The site on this cyclophilin-like fold protein poses a mixed chemical problem. Its aromatic and aliphatic side chains offer surface to bury, but they lie among charged residues and backbone groups that need polar partners once water is displaced. The binder here is a nanobody.

Target sequence: MKIRIHSKNTVLTATLNESKTAINFAALLPVNLNLDDYGQSSKISKLAQRLDVTDADDGFAPKAGDIIYFAPLGNIAIFYEDVKYSSGLIKIGELDGNAKALKAIENIKARIDLTEQDAYNVLSMLKNKELQEDE

Starting nanobody: QVQLQESGGGLVQPGGSLRLSCAASGRISSNSVMSWFRQAPGKEREFVATAYGDDDETFYADSVQGRFTVSRDNAKNTVYLQMNSLKPEDTAVYYCAISDDDGSSFGFDYWGQGTQVTVSS

In silico complex, binder last:
Amino acid sequence: MKIRIHSKNTVLTATLNESKTAINFAALLPVNLNLDDYGQSSKISKLAQRLDVTDADDGFAPKAGDIIYFAPLGNIAIFYEDVKYSSGLIKIGELDGNAKALKAIENIKARIDLTEQDAYNVLSMLKNKELQEDE
Amino acid sequence: QVQLQESGGGLVQPGGSLRLSCAASGRISSNSVMSWFRQAPGKEREFVATAYGDDDETFYADSVQGRFTVSRDNAKNTVYLQMNSLKPEDTAVYYCAISDDDGSSFGFDYWGQGTQVTVSS
């Protein structure tokens, strides 16, 4: 599933995976996020809602380009450097292009969206996952 | 300025229980996130549990799910960690941490000095 990250002068694209956490993120779209540099490794923003992490692994070791949800704080992060494994990190997708260019940008005011067809598909995916859990 | 003080650590046998407390001095927002971390000798600090400030929701590392319970008392600015069915691998210094949400903070702003938990026969 493709998402678009619109900033002042650039549109980036990314591909979300099919995890429950990634589908939950897609269901929030479109969103406006203020992505700030964190730890000289990622651009991060808090989400207005916590995502469902019930099917996620305990942690992850991010690579440059990874889009990560940090469950303890409810943050979305786009990494531009490789970072050690940490618990609470959940990969939901990755940038399609060169992530290291993000390092030079201090702050990214972004609008993130997906197509109308993918928005319908996301709602269907959420409904199917909920029915499976109710079995 | 917020200061955190952990208490309740100690020596316990495998299968035993401990209750940790962390009291915050100073003002924190009602929407702050209060969490427990731990660090065993020679290992990286790892996440244990989170109590969210805006409701009664919690989140746990897989290694402690079902054994540990985090709770908070907002009137006392205190977070608790009830640790049951303790195992030797739970031996660590336990830290509390607070992320005070102001819309731009993305990490934990305040850390305690830690309390030692030792699980040994």

All structures and binding outcomes below are computed predictions, not measurements. Residues are numbered sequentially along each chain, not by an antibody convention.

At the start, Asp54, Asp55 and Glu57 in the binder's second binding loop, CDR2, form salt bridges with target Arg50. Binder Val33 in CDR1 and Ser99 and Phe108 in CDR3 rest against target Leu73, while framework Phe47 meets target Pro72. Each mutant is built from and compared with the working design, meaning the best so far.

## Mutant 1: T50L and G107W

The prediction for T50L with G107W is a large setback. Binder Thr50 (CDR2) only grazes target Pro72, and Gly107 (CDR3) brushes target Tyr38 and Leu73. The mutant cannot be placed reliably, so crowding is only a guess, but light contact need not mean spare room.

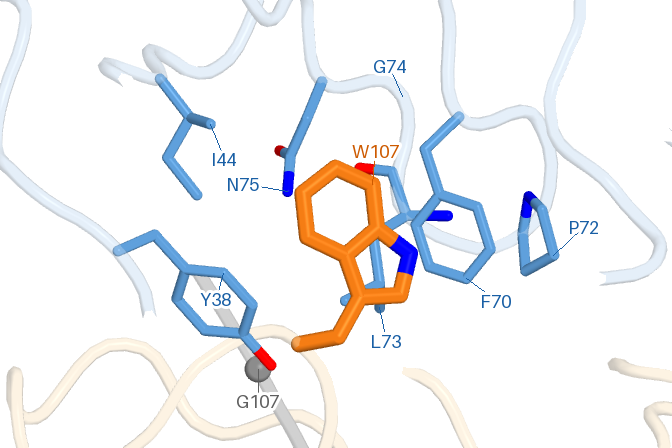
G107W laid onto the earlier pose, with the old residue gray, the new one orange and target residues, including Tyr38 and Leu73, blue. The close-ups each come from a single predicted structure, whose polar contacts are dashed; some don't hold up in repeat predictions, and the text doesn't count them.

## Mutant 2: Y52F and F59V

Our model suggests that Y52F with F59V greatly enhances recognition of the target. In CDR2, binder Tyr52 lies against target Arg50 and hydrogen-bonds to the Ala71 backbone. Phe52 gives up that bond and contacts both Arg50 and Leu73. Binder Phe59 covers target Val53, Ala71 and Pro72, whereas Val59 only skims the first two.

The pose shifts: framework Phe37 reaches target Pro72, and framework Glu44 trades a salt bridge with target Lys84 for contact with Tyr85. Trimming the side chains may let the nanobody settle better, though neither mutation is tested alone. This becomes the working design.

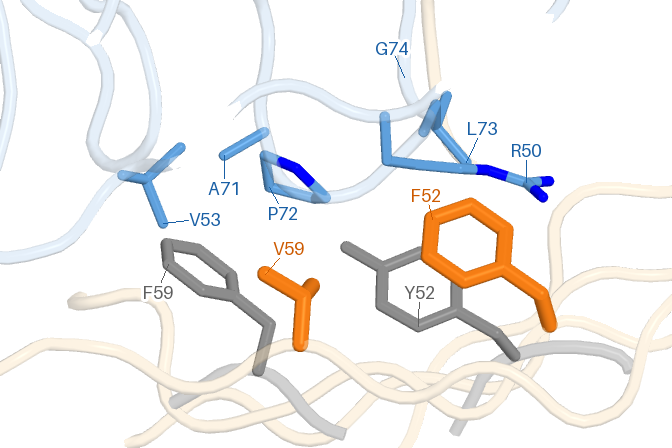
Y52F and F59V beside target Arg50, Val53, Ala71 and Leu73.

## Mutant 3: F52L and D55F

In predicted binding, F52L with D55F makes the binder far inferior to the working design. The mutations remove two CDR2 partners of target Arg50, a ring and a carboxylate, and no dependable pose emerges. Arginine pairs well with both groups, so either loss could matter.

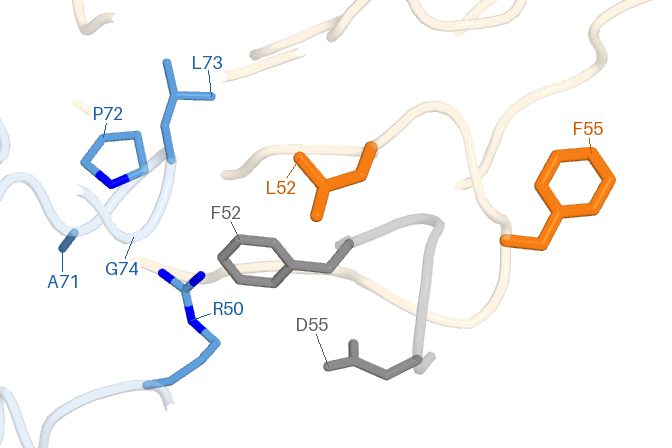
F52L and D55F near target Arg50 and Leu73.

## Mutant 4: F106N and F108E

Computed binding with F106N and F108E worsens sharply. In the working design's CDR3, Phe106 nestles among target Tyr38, Ile44, Phe70, Asn75, Ala77 and Phe79, while Phe108 covers target Phe70, Pro72 and Leu73. The mutant's placement is uncertain, but this largely nonpolar surface probably offers little compensation for stripping water from an amide and a carboxylate.

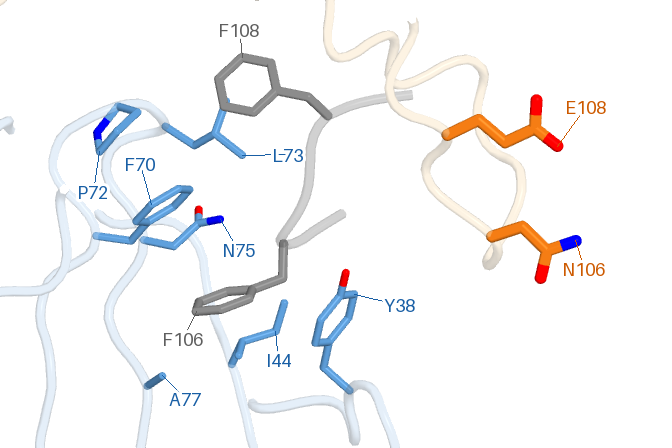
F106N and F108E laid onto the earlier pose, near target Tyr38, Phe70 and Leu73.

## Mutant 5: F52G and F106Y

F52G with F106Y is expected to strongly disfavor complex formation. Glycine removes the binder's ring from target Arg50 and Leu73, while tyrosine adds a hydroxyl to the ring occupying the hydrophobic pocket. Either could be costly, and there is no trustworthy pose to distinguish them.

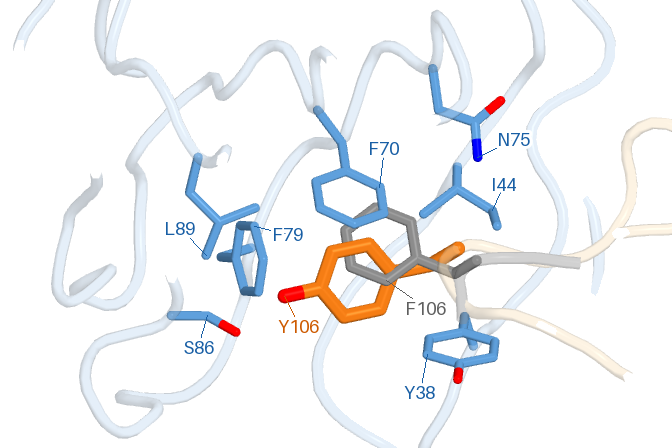
F106Y among target Tyr38, Phe70, Phe79 and Leu89.

## Mutant 6: F52Y and D54S

Against the working design, F52Y with D54S is predicted to be far worse. Binder Tyr52 regains its hydrogen bond to target Ala71 but leaves Leu73. Binder Ser54 offers target Arg50 a hydrogen bond in place of a salt bridge, and binder Phe37 and Thr50 lose interactions with target Pro72. The new hydrogen bonds apparently do not repay these losses.

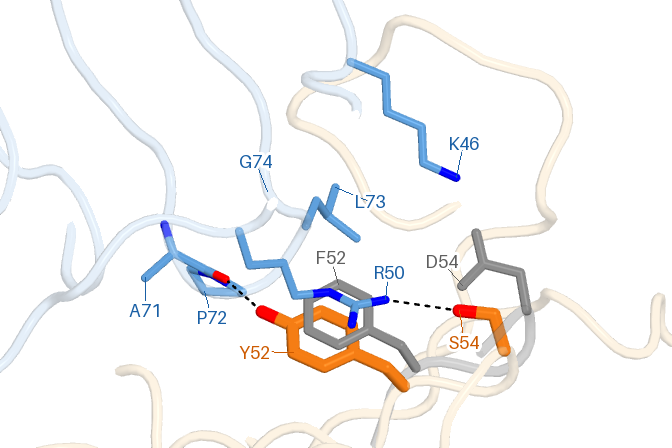
F52Y and D54S with target Arg50, Ala71 and Pro72.

## Mutant 7: F52M and F106L

F52M with F106L amounts to a major predicted setback. Binder Met52 still touches target Arg50 and Leu73, and Leu106 keeps most of the pocket contacts. However, binder Asp54 and Asp55 both lose their salt bridges to target Arg50. Flat rings may position the loops in a way that other hydrophobic side chains do not.

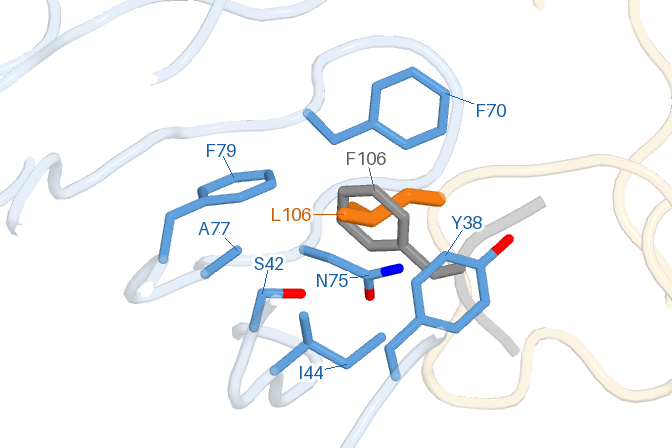
F106L among target Tyr38, Ile44, Phe70 and Phe79.

## Mutant 8: D101W and S105Y

Modelling suggests that D101W with S105Y hinders recognition of the target. Both new CDR3 rings lean on target Lys46, and binder residue 105 keeps its backbone hydrogen bond to target Asn75. The salt bridge from binder Asp101 to that lysine disappears, so the added packing may be a poor trade for the charge.

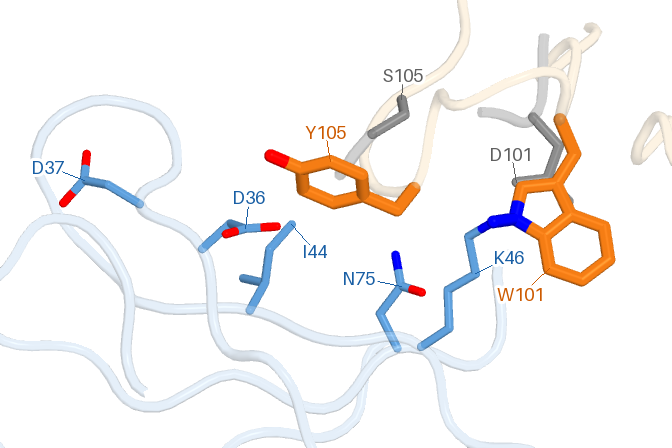
D101W and S105Y around target Lys46 and Asn75.

## Mutant 9: F106P and F108M

F106P with F108M is expected to leave the binder far inferior to the working design. Both CDR3 rings that meet target Phe70 are gone, and no clear binding mode is found. The replacements are nonpolar, hinting that shape matters too; proline may also distort the loop.

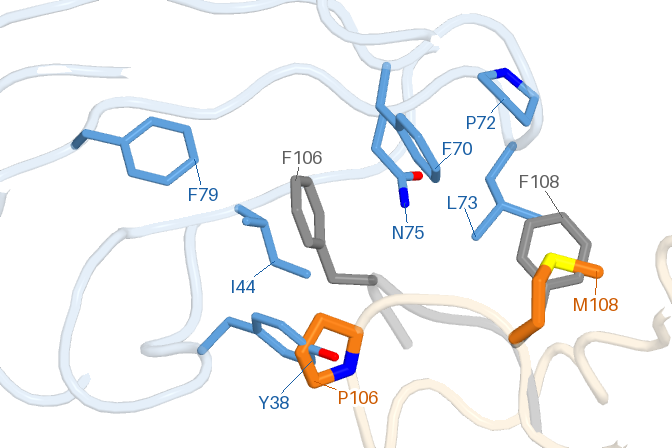
F106P and F108M laid onto the earlier pose, beside target Tyr38, Phe70 and Leu73.

## Mutant 10: D101Q and F108I

Predicted binding with D101Q and F108I falls steeply. Glutamine removes the binder's charge opposite target Lys46, and branched isoleucine replaces the flat ring over target Phe70, Pro72 and Leu73. Both are plausible causes, but the mutant's own contacts are uncertain.

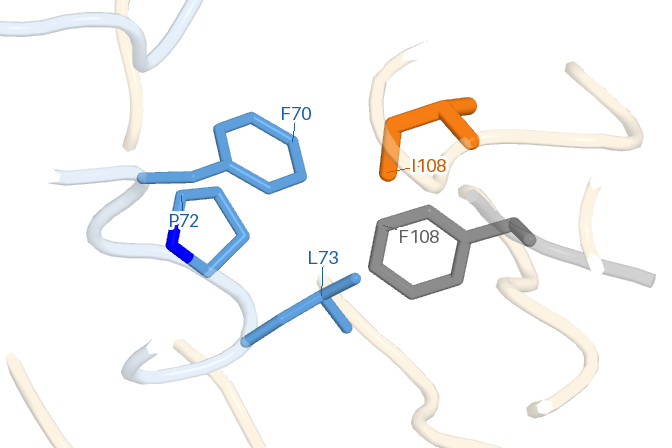
F108I beside target Phe70, Pro72 and Leu73.

## Mutant 11: G53R and S99I

In the model, G53R with S99I heavily disfavors complex formation. Binder Gly53 (CDR2) has no consistent target contact, while Ser99 rests on target Leu73. The mutant yields no reliable pose. Added bulk at either position might disturb its loop, but the contacts do not settle this.

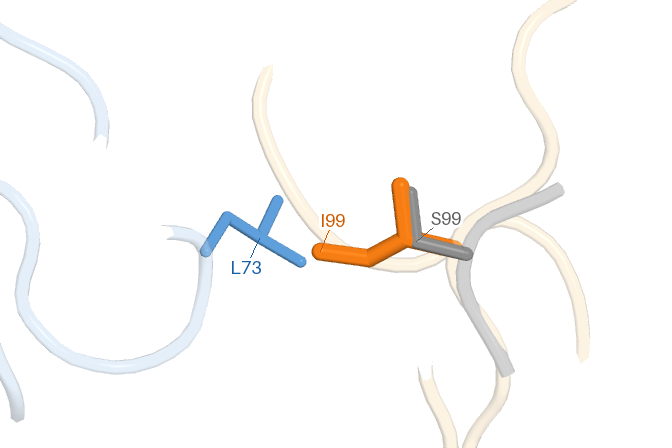
S99I laid onto the earlier pose, next to target Leu73.

## Mutant 12: F52L and V59I

Compared with the working design, F52L with V59I is computed to be much worse. Leucine removes the binder's aromatic face from target Arg50, and isoleucine enlarges a side chain at the edge of target Val53 and Ala71. Although both mutations look conservative, no convincing complex results, and the missing ring is again a suspect.

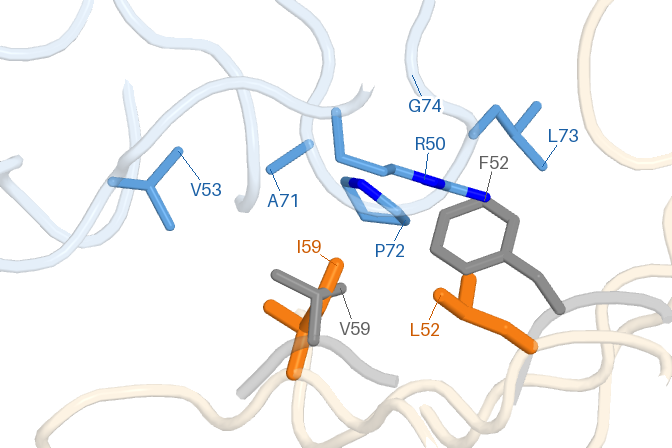
F52L and V59I near target Arg50, Val53 and Ala71.

## Mutant 13: F52W and S105R

For F52W with S105R, the prediction is a setback. Binder Trp52 keeps target Arg50 and Leu73 and also reaches Gly74. Binder Arg105, however, merely brushes target Asn75, without serine's backbone hydrogen bond, and framework Phe37 leaves target Pro72. Those losses may outweigh the larger ring's reach.

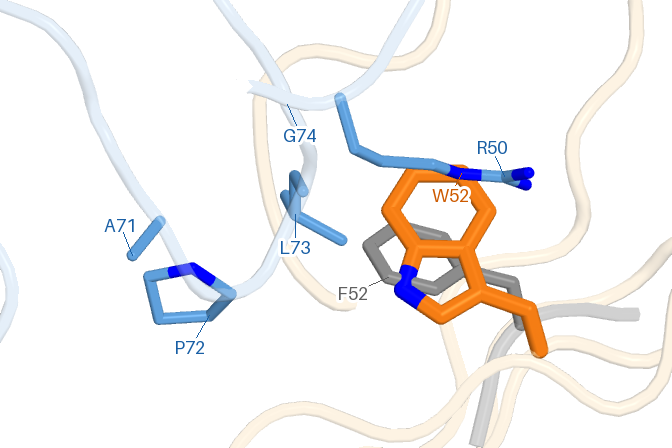
F52W against target Arg50, Leu73 and Gly74.

## Mutant 14: S99N and S104G

Our model suggests that S99N with S104G enhances recognition of the target. In CDR3, Asn99 rests on target Leu73 as serine does. Binder Ser104 lightly touches target Tyr38 and Ile44, and Gly104 extends that light contact to Ser45, Lys46 and Asn75. Glycine's backbone freedom may help the loop fit, although either mutation could be responsible. Both are carried into the new working design.

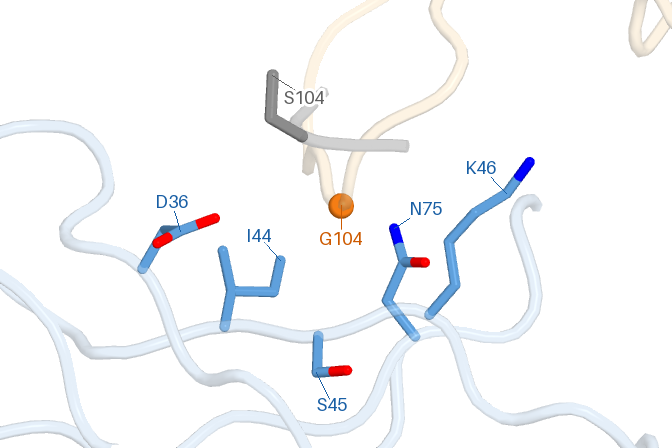
S104G near target Ile44, Ser45, Lys46 and Asn75.

## Mutant 15: F52Y and D54G

In modelled binding, F52Y with D54G is far inferior to the working design. Binder Tyr52 hydrogen-bonds to the target's Ala71 backbone and this time keeps Leu73, but Gly54 forfeits a salt bridge to target Arg50. Binder Gly107 also loses a backbone hydrogen bond to target Tyr38, suggesting that changes in CDR2 reach CDR3.

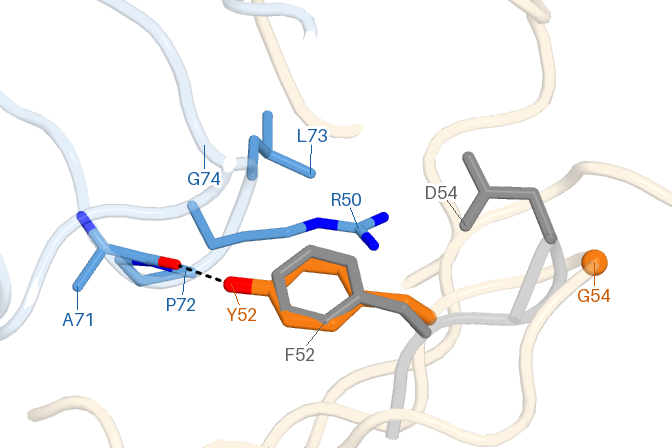
F52Y and D54G beside target Arg50, Ala71 and Leu73.

## Mutant 16: F52Y and D102R

Binding with F52Y and D102R is predicted to worsen greatly. Binder Tyr52 exchanges target Leu73 for the Ala71 hydrogen bond. In CDR3, Asp102 makes a backbone hydrogen bond with target Lys46, whereas Arg102 finds no steady partner, perhaps because like charges repel. Binder Phe106 also loses target Phe70 and Ala77.

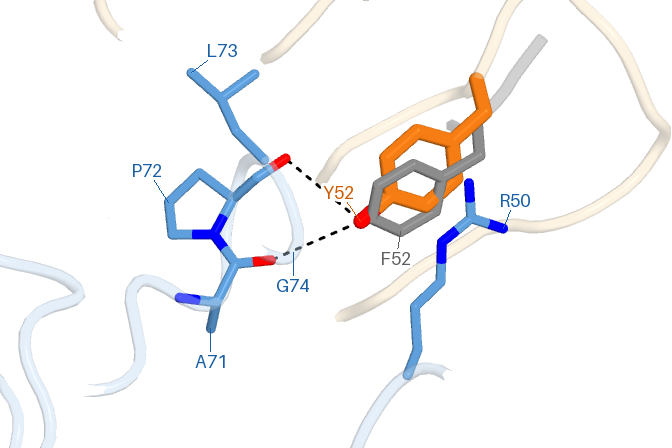
F52Y with target Arg50, Ala71 and Leu73.

## Mutant 17: F52R and F106I

F52R with F106I is expected to work strongly against complex formation. Arginine would put a positive charge beside target Arg50. Isoleucine replaces the binder's pocket ring, which now also reaches target Leu89. Repulsion and poorer filling are reasonable inferences, though no firm pose supports them.

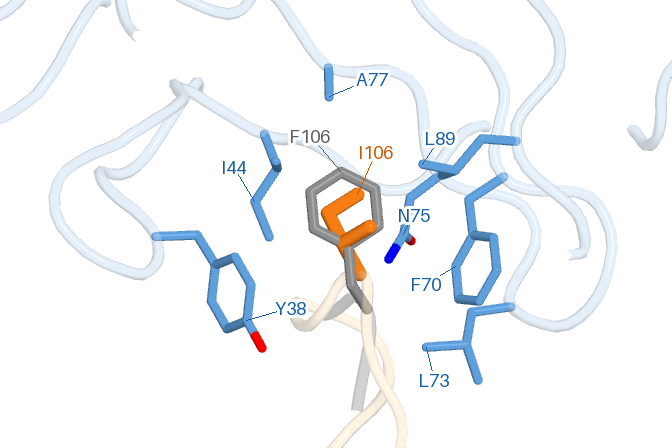
F106I among target Tyr38, Ile44, Phe70 and Leu89.

## What this target wants

The best design overall is mutant 14, carrying Y52F, F59V, S99N and S104G. It is predicted to bind far better than the starting nanobody, with moderate confidence in the modelled interface.

Final sequence: QVQLQESGGGLVQPGGSLRLSCAASGRISSNSVMSWFRQAPGKEREFVATAFGDDDETVYADSVQGRFTVSRDNAKNTVYLQMNSLKPEDTAVYYCAINDDDGGSFGFDYWGQGTQVTVSS

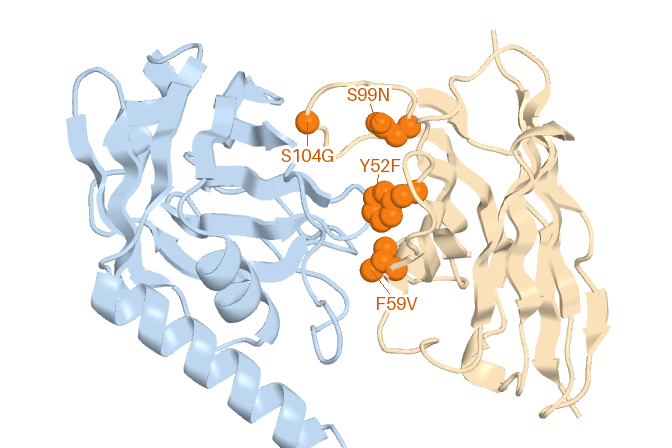
The final complex, with the target pale blue, the binder pale orange and side chains that differ from the start as orange spheres.

The predictions favor three binder phenylalanines: Phe52 against target Arg50 and Leu73, Phe106 in the pocket lined by target Tyr38, Ile44, Phe70 and Phe79, and Phe108 over target Phe70, Pro72 and Leu73. They also favor keeping acidic binder residues 54, 55 and 57 around target Arg50. Binder Phe37, Phe47 and Thr50 gather on target Pro72, while CDR3 makes backbone hydrogen bonds with target Tyr38, Lys46 and Asn75. Modest side chains, Val59, Asn99 and Gly104, complete the favored binder.

Because every mutant carries two mutations, each single-position preference remains an inference. With that caution, the predictions argue against replacing the three rings, even with similar residues, removing the acids facing target Arg50 or Lys46, or adding bulk just because a contact looks light.